Antibody Fv variants against a bacterial NifU family protein

Target, NifU family protein: MRLFRRRPDPEPLDELSESVKAAVDSIGPYARSHGGAIEFVSVEGRIARVRLKGACKGCPMSDITLRLALEKEMKNRELPIDKVEAV

Starting Fv, numbered sequentially along each chain: VH: QVQLVQSGAEVKKPGASVKVSCKASGYISPDAFIHWVRQAPGQGLEWIGKIHLKSGRTHFNQKFEDRATLTVDRSTSTVYMELSSLRSEDTAVYYCAKLFLGANNYWGQGTTVTVSS VL: DIQMTQSPSSLSASVGDRVTITCRTSGNIYNYLAWYQQKPGKAPKLLIYNANKLQDAVPSRFSGSGSGTDYTLTISSLQPEDFATYYCQHNYRPPVTFGGGTKVEIK

Modelled complex:
Amino acid sequence: MRLFRRRPDPEPLDELSESVKAAVDSIGPYARSHGGAIEFVSVEGRIARVRLKGACKGCPMSDITLRLALEKEMKNRELPIDKVEAV
Amino acid sequence: QVQLVQSGAEVKKPGASVKVSCKASGYISPDAFIHWVRQAPGQGLEWIGKIHLKSGRTHFNQKFEDRATLTVDRSTSTVYMELSSLRSEDTAVYYCAKLFLGANNYWGQGTTVTVSS
Amino acid sequence: DIQMTQSPSSLSASVGDRVTITCRTSGNIYNYLAWYQQKPGKAPKLLIYNANKLQDAVPSRFSGSGSGTDYTLTISSLQPEDFATYYCQHNYRPPVTFGGGTKVEIK
């Protein structure tokens, strides 16, 4: 019998990551109205990472516009994030 | 303004369990965490763990992982911390706190737990 | 785990003195650092958040500075009500840890 160790389940999101994810989720309706989607990926240091989807359908949203909208939303929420990066 | 109100003092014997409640008055975001911190007489602050209010997900200091349980009752806006297999060194004041990184940082009044024979 | 080393553990000072307390971390915490004041029998009180932001209603004689792994709390002119124990704390990622505390006593 060959025994192997299962990878650990992913760590639960930390408090900062949960807050950033909430900000990303709040932009979801805007992205959907333009045929796209936005997903939270991670926070490292003071950088939030997101993934953009569906942006090339009929009315695509540029990643720059959506990224800047999210940066504004996080500033309005007083989150200590300096930059949003699309992955 | 948010207040965190904790249950009253407890006296326990070694080997018993204690369950401390922490009720929020006022609004706390469901994306927030409630932290538990203790302070033994004459000692510093020691983090026990935290619970995410929306999901009930928890993180623990490894020292307490086998003995501490955190739960949330969203209908009453109350978080509970249970510590089992008590020892005399668990004698401390136990605090619940909202320790988010912005200005919204609140502490309960503390609950004294005394473990003695 | 990110360890926090706070110094000094105690100090004696007079009213009017400038007091400096330091907190060094074992890894970068990206300014996710708070300073607390605690008086006997009371819960800790937030003074400084995000390393250098003054909490509302906290006197301006309190200030925070630093970045990376080195952080400082300064009391520019110590007042009688400032005799207390001070703690630093990070909440960058679990486990949350506190500094060992600095007891500020009247000389």

All structures and binding changes were computed from predicted interfaces, and none was measured.

1. Heavy-chain K to R at position 50 was paired with F to Y at position 100. K50 had grazed target D14 and E15, while F100 had packed against target E15, S19 and L79. Predicted binding worsened. No reliable pose emerged, so contacts could not explain the loss.

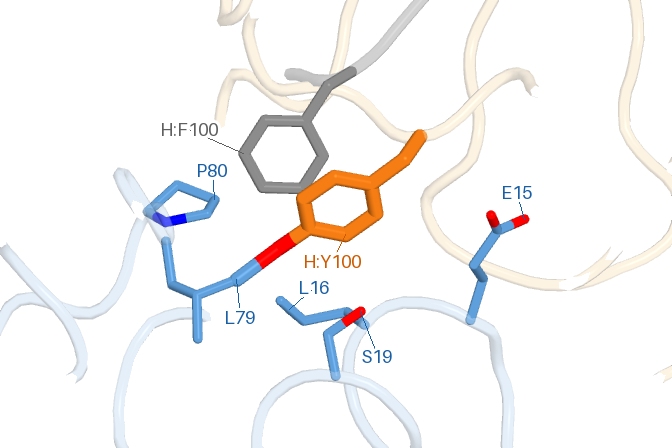
Heavy-chain F to Y at position 100 (old side chain gray, new orange), with target E15, S19 and L79 in blue. The close-ups each come from a single predicted structure, whose polar contacts are dashed; the text follows the consensus of the predictions, so the two can differ.

2. Heavy-chain F to K at position 33 and H to N at position 52 accompanied light-chain Y to K at position 32. F33 had rested on target E15 and E18, and H52 had brushed E18. Y32 had covered target L16, R46 and P80 and hydrogen-bonded to the G45 and P80 backbones. The variant was predicted to grip far less firmly than the working design. It could not be placed confidently, but replacing two aromatic rings with lysines plausibly cost packing.

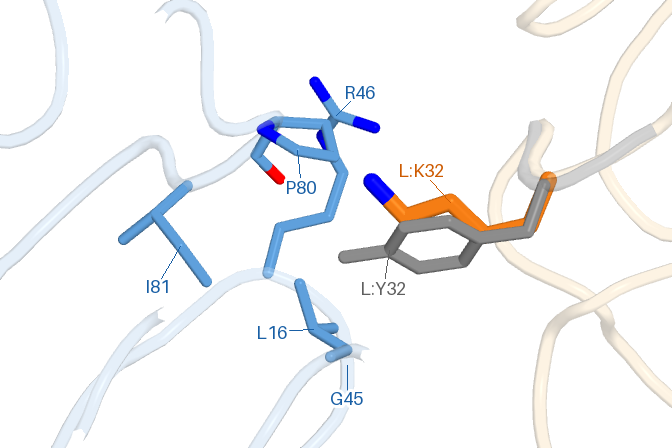
Light-chain Y to K at position 32, overlaid on the earlier pose, with target L16, R46 and P80.

3. The light chain took Y to M at position 32 and N to Q at position 50. Y32 had the contacts just described, and N50 had grazed target P80. Of the two designs, the better predicted binder was the variant, which became the working design. M32 kept the packing on target L16 and P80 but lost the other contacts. Q50 lay against P80 and hydrogen-bonded to the target E78 backbone, and light-chain Y49 gained a hydrogen bond to E78. Glutamine's extra reach may have complemented methionine's nonpolar fit.

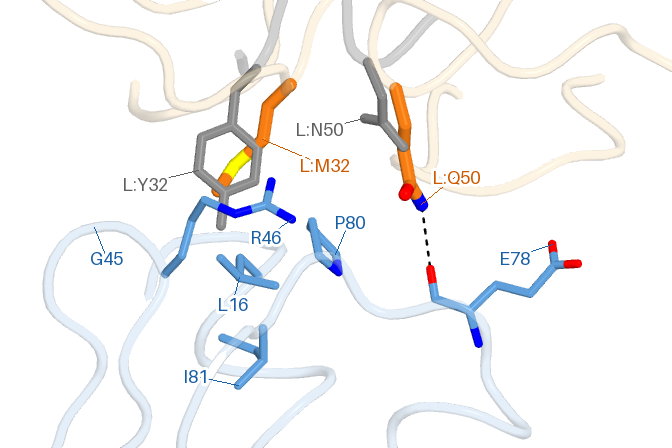
Light-chain Y to M at position 32 and N to Q at position 50, with target L16, E78 and P80.

4. Heavy-chain G to A at position 102 came with light-chain N to E at position 31. G102 had lacked steady contact, and N31 had brushed target R46. Predicted binding improved, and both mutations were carried forward. A102 lightly touched target R77 and E78, while E31 formed a salt bridge with R46. That charge pairing was a plausible cause, though never isolated.

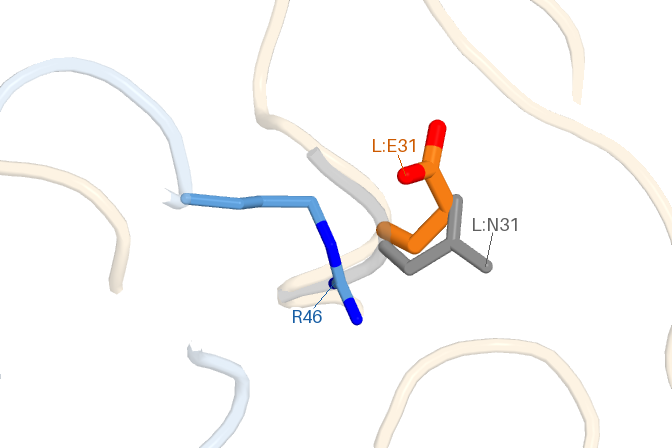
Light-chain N to E at position 31, with target R46.

5. The heavy chain took F to E at position 33 and F to K at position 100. F33 had packed against target E15 and E18, and F100 against E15, L16, S19 and L79. The modelled grip was far weaker. No dependable pose resulted, although a glutamate at 33 might have repelled the target's glutamates.

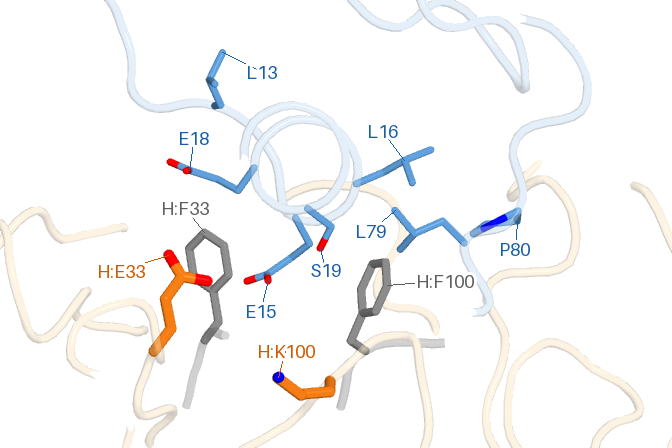
Heavy-chain F to E at position 33 and F to K at position 100, with target E15, E18 and L79.

6. Light-chain N to V at position 91 joined R to Y at position 93. N91 had hydrogen-bonded to target E15, and R93 had grazed target D14. The prediction favored the working design. Y93 packed against D14, but V91 hardly reached E15. Valine's side chain cannot hydrogen-bond, and that loss probably outweighed the new packing.

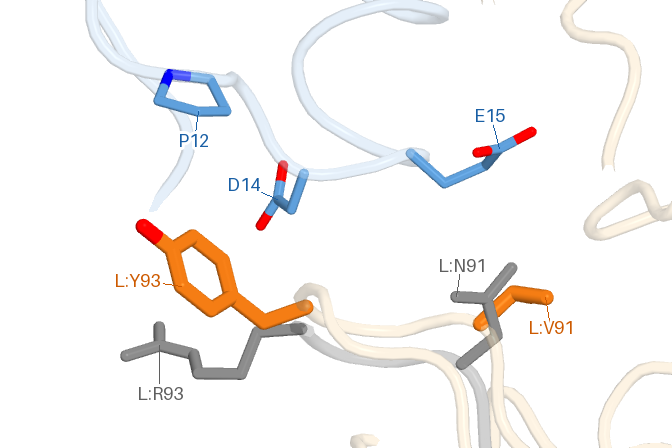
Light-chain N to V at position 91 and R to Y at position 93, with target D14 and E15.

7. Heavy-chain D to E at position 31 accompanied light-chain Q to A at position 50. D31 had rested on target A22, and Q50 had engaged target P80 and the E78 backbone. Computed binding declined. Heavy-chain E31 kept A22 but approached negatively charged target E18, and A50 lost steady contact. Light-chain Y92 gained contacts with target G45, while heavy-chain F100 left target S19. Both repulsion and the lost glutamine contacts may have hurt.

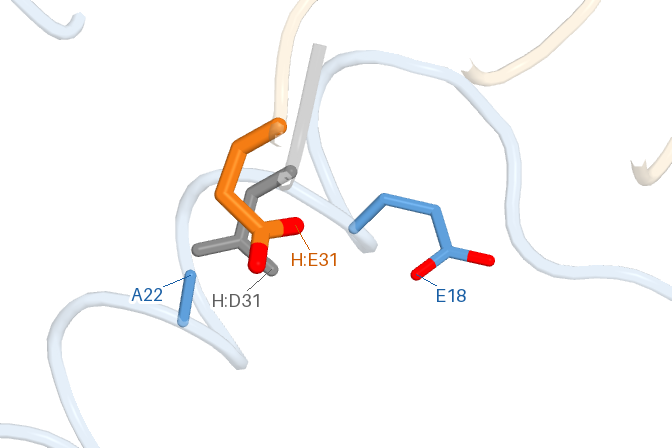
Heavy-chain D to E at position 31, with target E18 and A22.

8. Heavy-chain R to G at position 57 was combined with light-chain Y to S at position 30 and Y to A at position 49. On the target, R57 had salt-bridged E18, Y30 had engaged G45 and R46, and Y49 had hydrogen-bonded to E78. The variant was predicted to hold far less firmly. S30 preserved the packing and backbone hydrogen bond, but G57 only grazed target P12 and A49 lost contact. The missing bonds to the glutamates were the likelier cause.

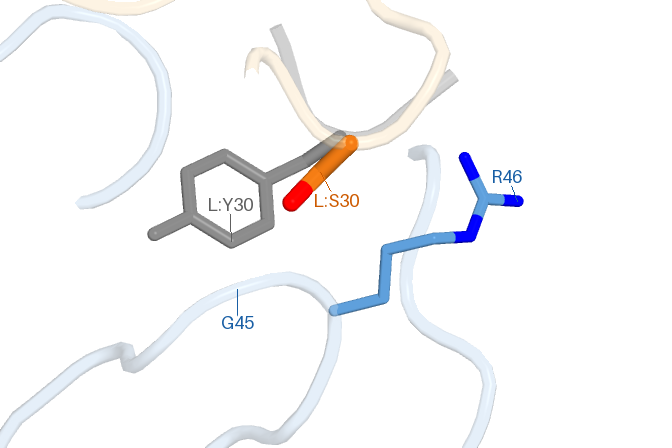
Light-chain Y to S at position 30, with target G45 and R46.

9. Heavy-chain F to Y at position 33 and F to L at position 100 came with light-chain N to Y at position 91. All three old residues had contacted target E15, N91 through a hydrogen bond. The working design was the better predicted binder. Y33 retained packing on target E15 and E18, but L100 and Y91 made no steady contact. Light-chain Y92 gained a hydrogen bond to the target G45 backbone, while heavy-chain D31 left target A22 and light-chain Q50 left target P80. Losing the N91 bond plausibly contributed.

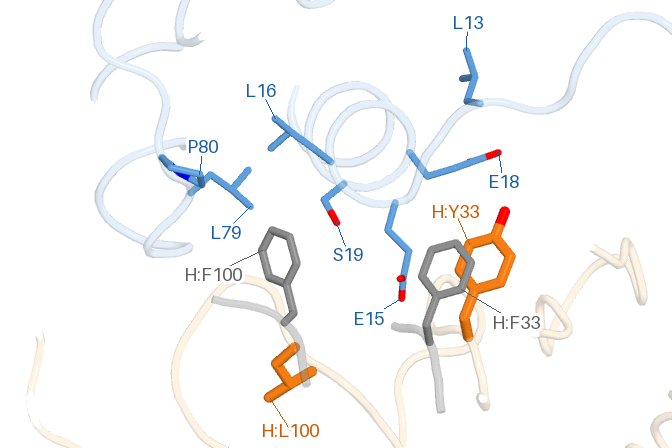
Heavy-chain F to Y at position 33 and F to L at position 100, with target E15, E18 and L79.

10. The light chain took Y to L at position 49 and Y to T at position 92. Y49 had hydrogen-bonded to target E78, and Y92 had skimmed target D14 and G45. Predicted binding worsened. L49 made no steady contact and T92 only brushed D14, suggesting that the bond from Y49, a framework residue, mattered.

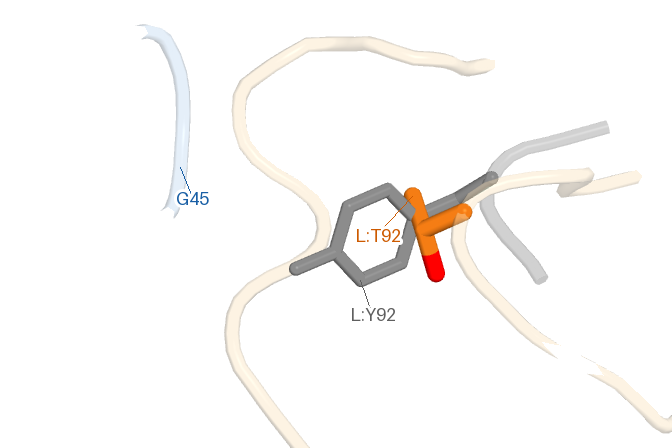
Light-chain Y to T at position 92, with target G45.

11. Heavy-chain D to S at position 31 and F to G at position 100 joined light-chain Y to N at position 92. On the target, D31 had touched A22, F100 had covered E15, L16, S19 and L79, and Y92 had skimmed D14 and G45. The variant was predicted to grip more firmly and became the working design. The new residues made only glancing contacts. However, heavy-chain H52 gained a hydrogen bond to target E18, heavy-chain L101 packed against target E15, and light-chain Y49 against target E78. Removing a bulky ring and a negative charge may have let neighbors settle onto this acidic surface.

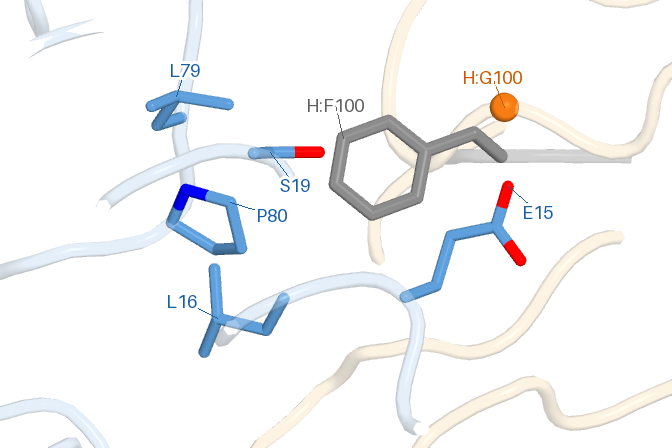
Heavy-chain F to G at position 100, with target E15, L16, S19 and L79.

12. Heavy-chain R to K at position 57 and T to W at position 58 accompanied light-chain Q to E at position 55. R57 had salt-bridged target E11 and E18 and rested on L13, T58 had grazed target D9 and L13, and Q55 had lacked steady contact. The better predicted binder was the working design. K57 kept only L13, W58 met target P10, E55 stayed unengaged, and light-chain P94 left target D14. Lysine apparently could not replace arginine's broad, forked charged group.

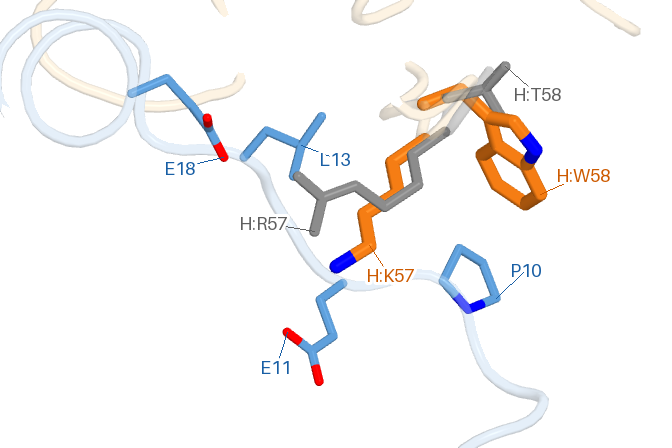
Heavy-chain R to K at position 57 and T to W at position 58, with target P10, E11, L13 and E18.

13. Heavy-chain T to W at position 58 and N to D at position 104 came with light-chain Q to E at position 55. Only T58 had touched the target, lightly, at D9 and L13. Predicted binding held about level, and the working design was kept. W58 brushed target R6, P8 and L13, while D104 and E55 made no steady contact. This pointed to the loss of heavy-chain R57 as the previous variant's problem.

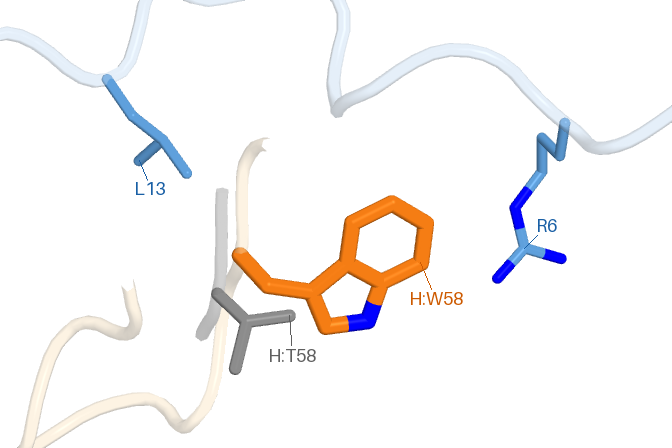
Heavy-chain T to W at position 58, with target R6 and L13.

14. Heavy-chain S to L at position 31 joined light-chain Y to D at position 49 and Q to V at position 50. S31 had grazed target E18 and A22. Y49 and Q50 had hydrogen-bonded to target E78, with Q50 also resting on P80. The computed grip was far weaker. The pose was uncertain, but losing both donors and placing an acid near E78 was a plausible cause.

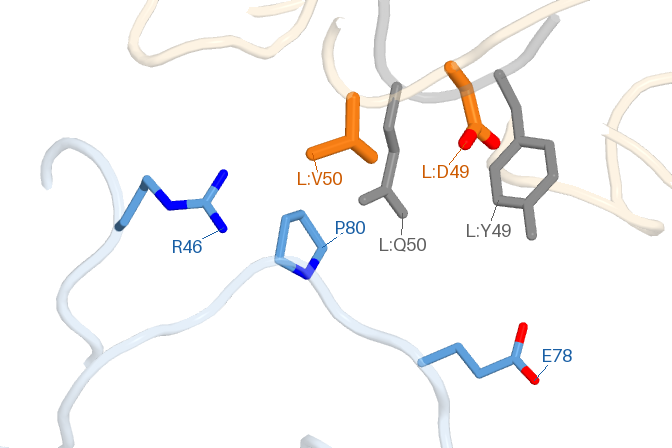
Light-chain Y to D at position 49 and Q to V at position 50, with target R46, E78 and P80.

15. Heavy-chain H to S at position 52 and T to E at position 58 accompanied light-chain N to K at position 91. H52 and N91 had hydrogen-bonded to target E18 and E15 respectively, and T58 had brushed target D9 and L13. The prediction favored the working design by a wide margin. None of the new residues made steady contact, and light-chain Y49 and Q50 lost their packing. Even a positive lysine did not engage E15, suggesting that fit mattered beyond charge.

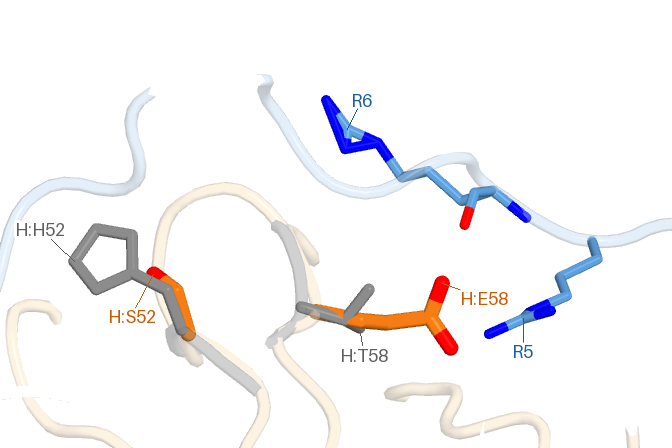
Heavy-chain H to S at position 52 and T to E at position 58, with target R5 and R6 and the old binder overlaid on the new pose.

16. The light chain took Y to D at position 30 and M to Y at position 32. Y30 had engaged target G45 and R46, and M32 had lain against target L16 and P80. Predicted binding fell sharply, with no trustworthy pose. Because the starting design had accommodated Y32, suspicion fell more on D30, though neither mutation was tested alone.

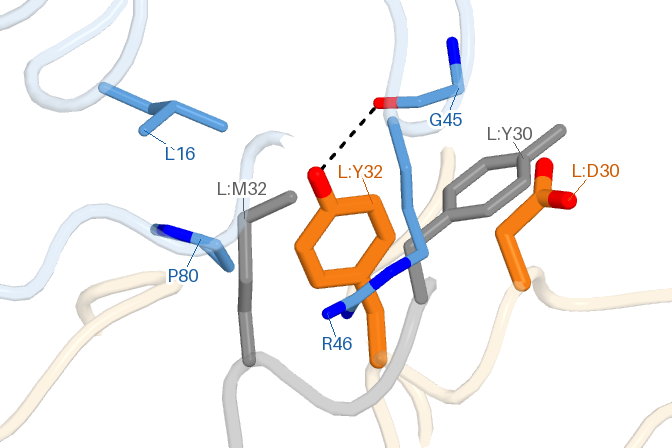
Light-chain Y to D at position 30 and M to Y at position 32, with target L16, G45, R46 and P80.

17. The heavy chain took K to R at position 50, T to F at position 58 and L to Y at position 101. On the target, K50 had hydrogen-bonded to the L13 backbone, T58 had grazed D9 and L13, and L101 had covered E15, L16 and P80. The variant was predicted to grip far less firmly. Y101 kept that packing, but R50 and F58 made no steady contact and the pose shifted. The light-chain E31 salt bridge disappeared, as did packing by heavy-chain H52 and light-chain N91. The larger side chains may have displaced the target.

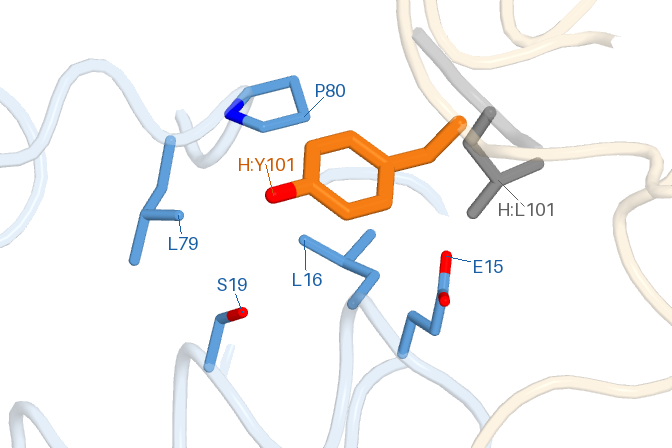
Heavy-chain L to Y at position 101, with target E15, L16 and P80 and the old binder overlaid on the new pose.

The best design was variant 11, which also carried the mutations of variants 3 and 4: VH: QVQLVQSGAEVKKPGASVKVSCKASGYISPSAFIHWVRQAPGQGLEWIGKIHLKSGRTHFNQKFEDRATLTVDRSTSTVYMELSSLRSEDTAVYYCAKLGLAANNYWGQGTTVTVSS VL: DIQMTQSPSSLSASVGDRVTITCRTSGNIYEMLAWYQQKPGKAPKLLIYQANKLQDAVPSRFSGSGSGTDYTLTISSLQPEDFATYYCQHNNRPPVTFGGGTKVEIK

It was predicted to bind far better than the starting design, with moderate confidence in its interface.

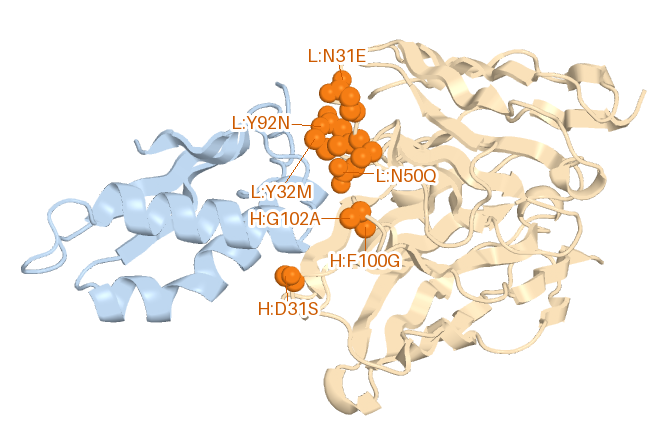
The final complex, with the target pale blue, the binder pale orange and side chains changed from the start as orange spheres.

Overall, the predictions favored well-placed hydrogen-bond donors and positive charge against the target's glutamates. Heavy-chain R57 paired with target E11 and E18, and heavy-chain H52 also bonded to E18. Heavy-chain H35 and light-chain N91 met target E15, while light-chain Y49 and Q50 held target E78. Heavy-chain K50 bonded to the target L13 backbone, and an acid suited light-chain position 31, opposite target R46.

For packing, they favored an aromatic ring at heavy-chain 33 and nonpolar side chains, heavy-chain L101 and light-chain M32, over target L16 and P80. Light-chain Y30 covered target G45 and R46, light-chain P94 met target D14, and small residues suited heavy-chain 100 and 102.

They disfavored removing the polar partners, adding acids near target E15, E18 or E78, and even exchanging lysine and arginine at heavy-chain 50 or 57. Because every variant combined mutations, these single-position preferences remained inferences.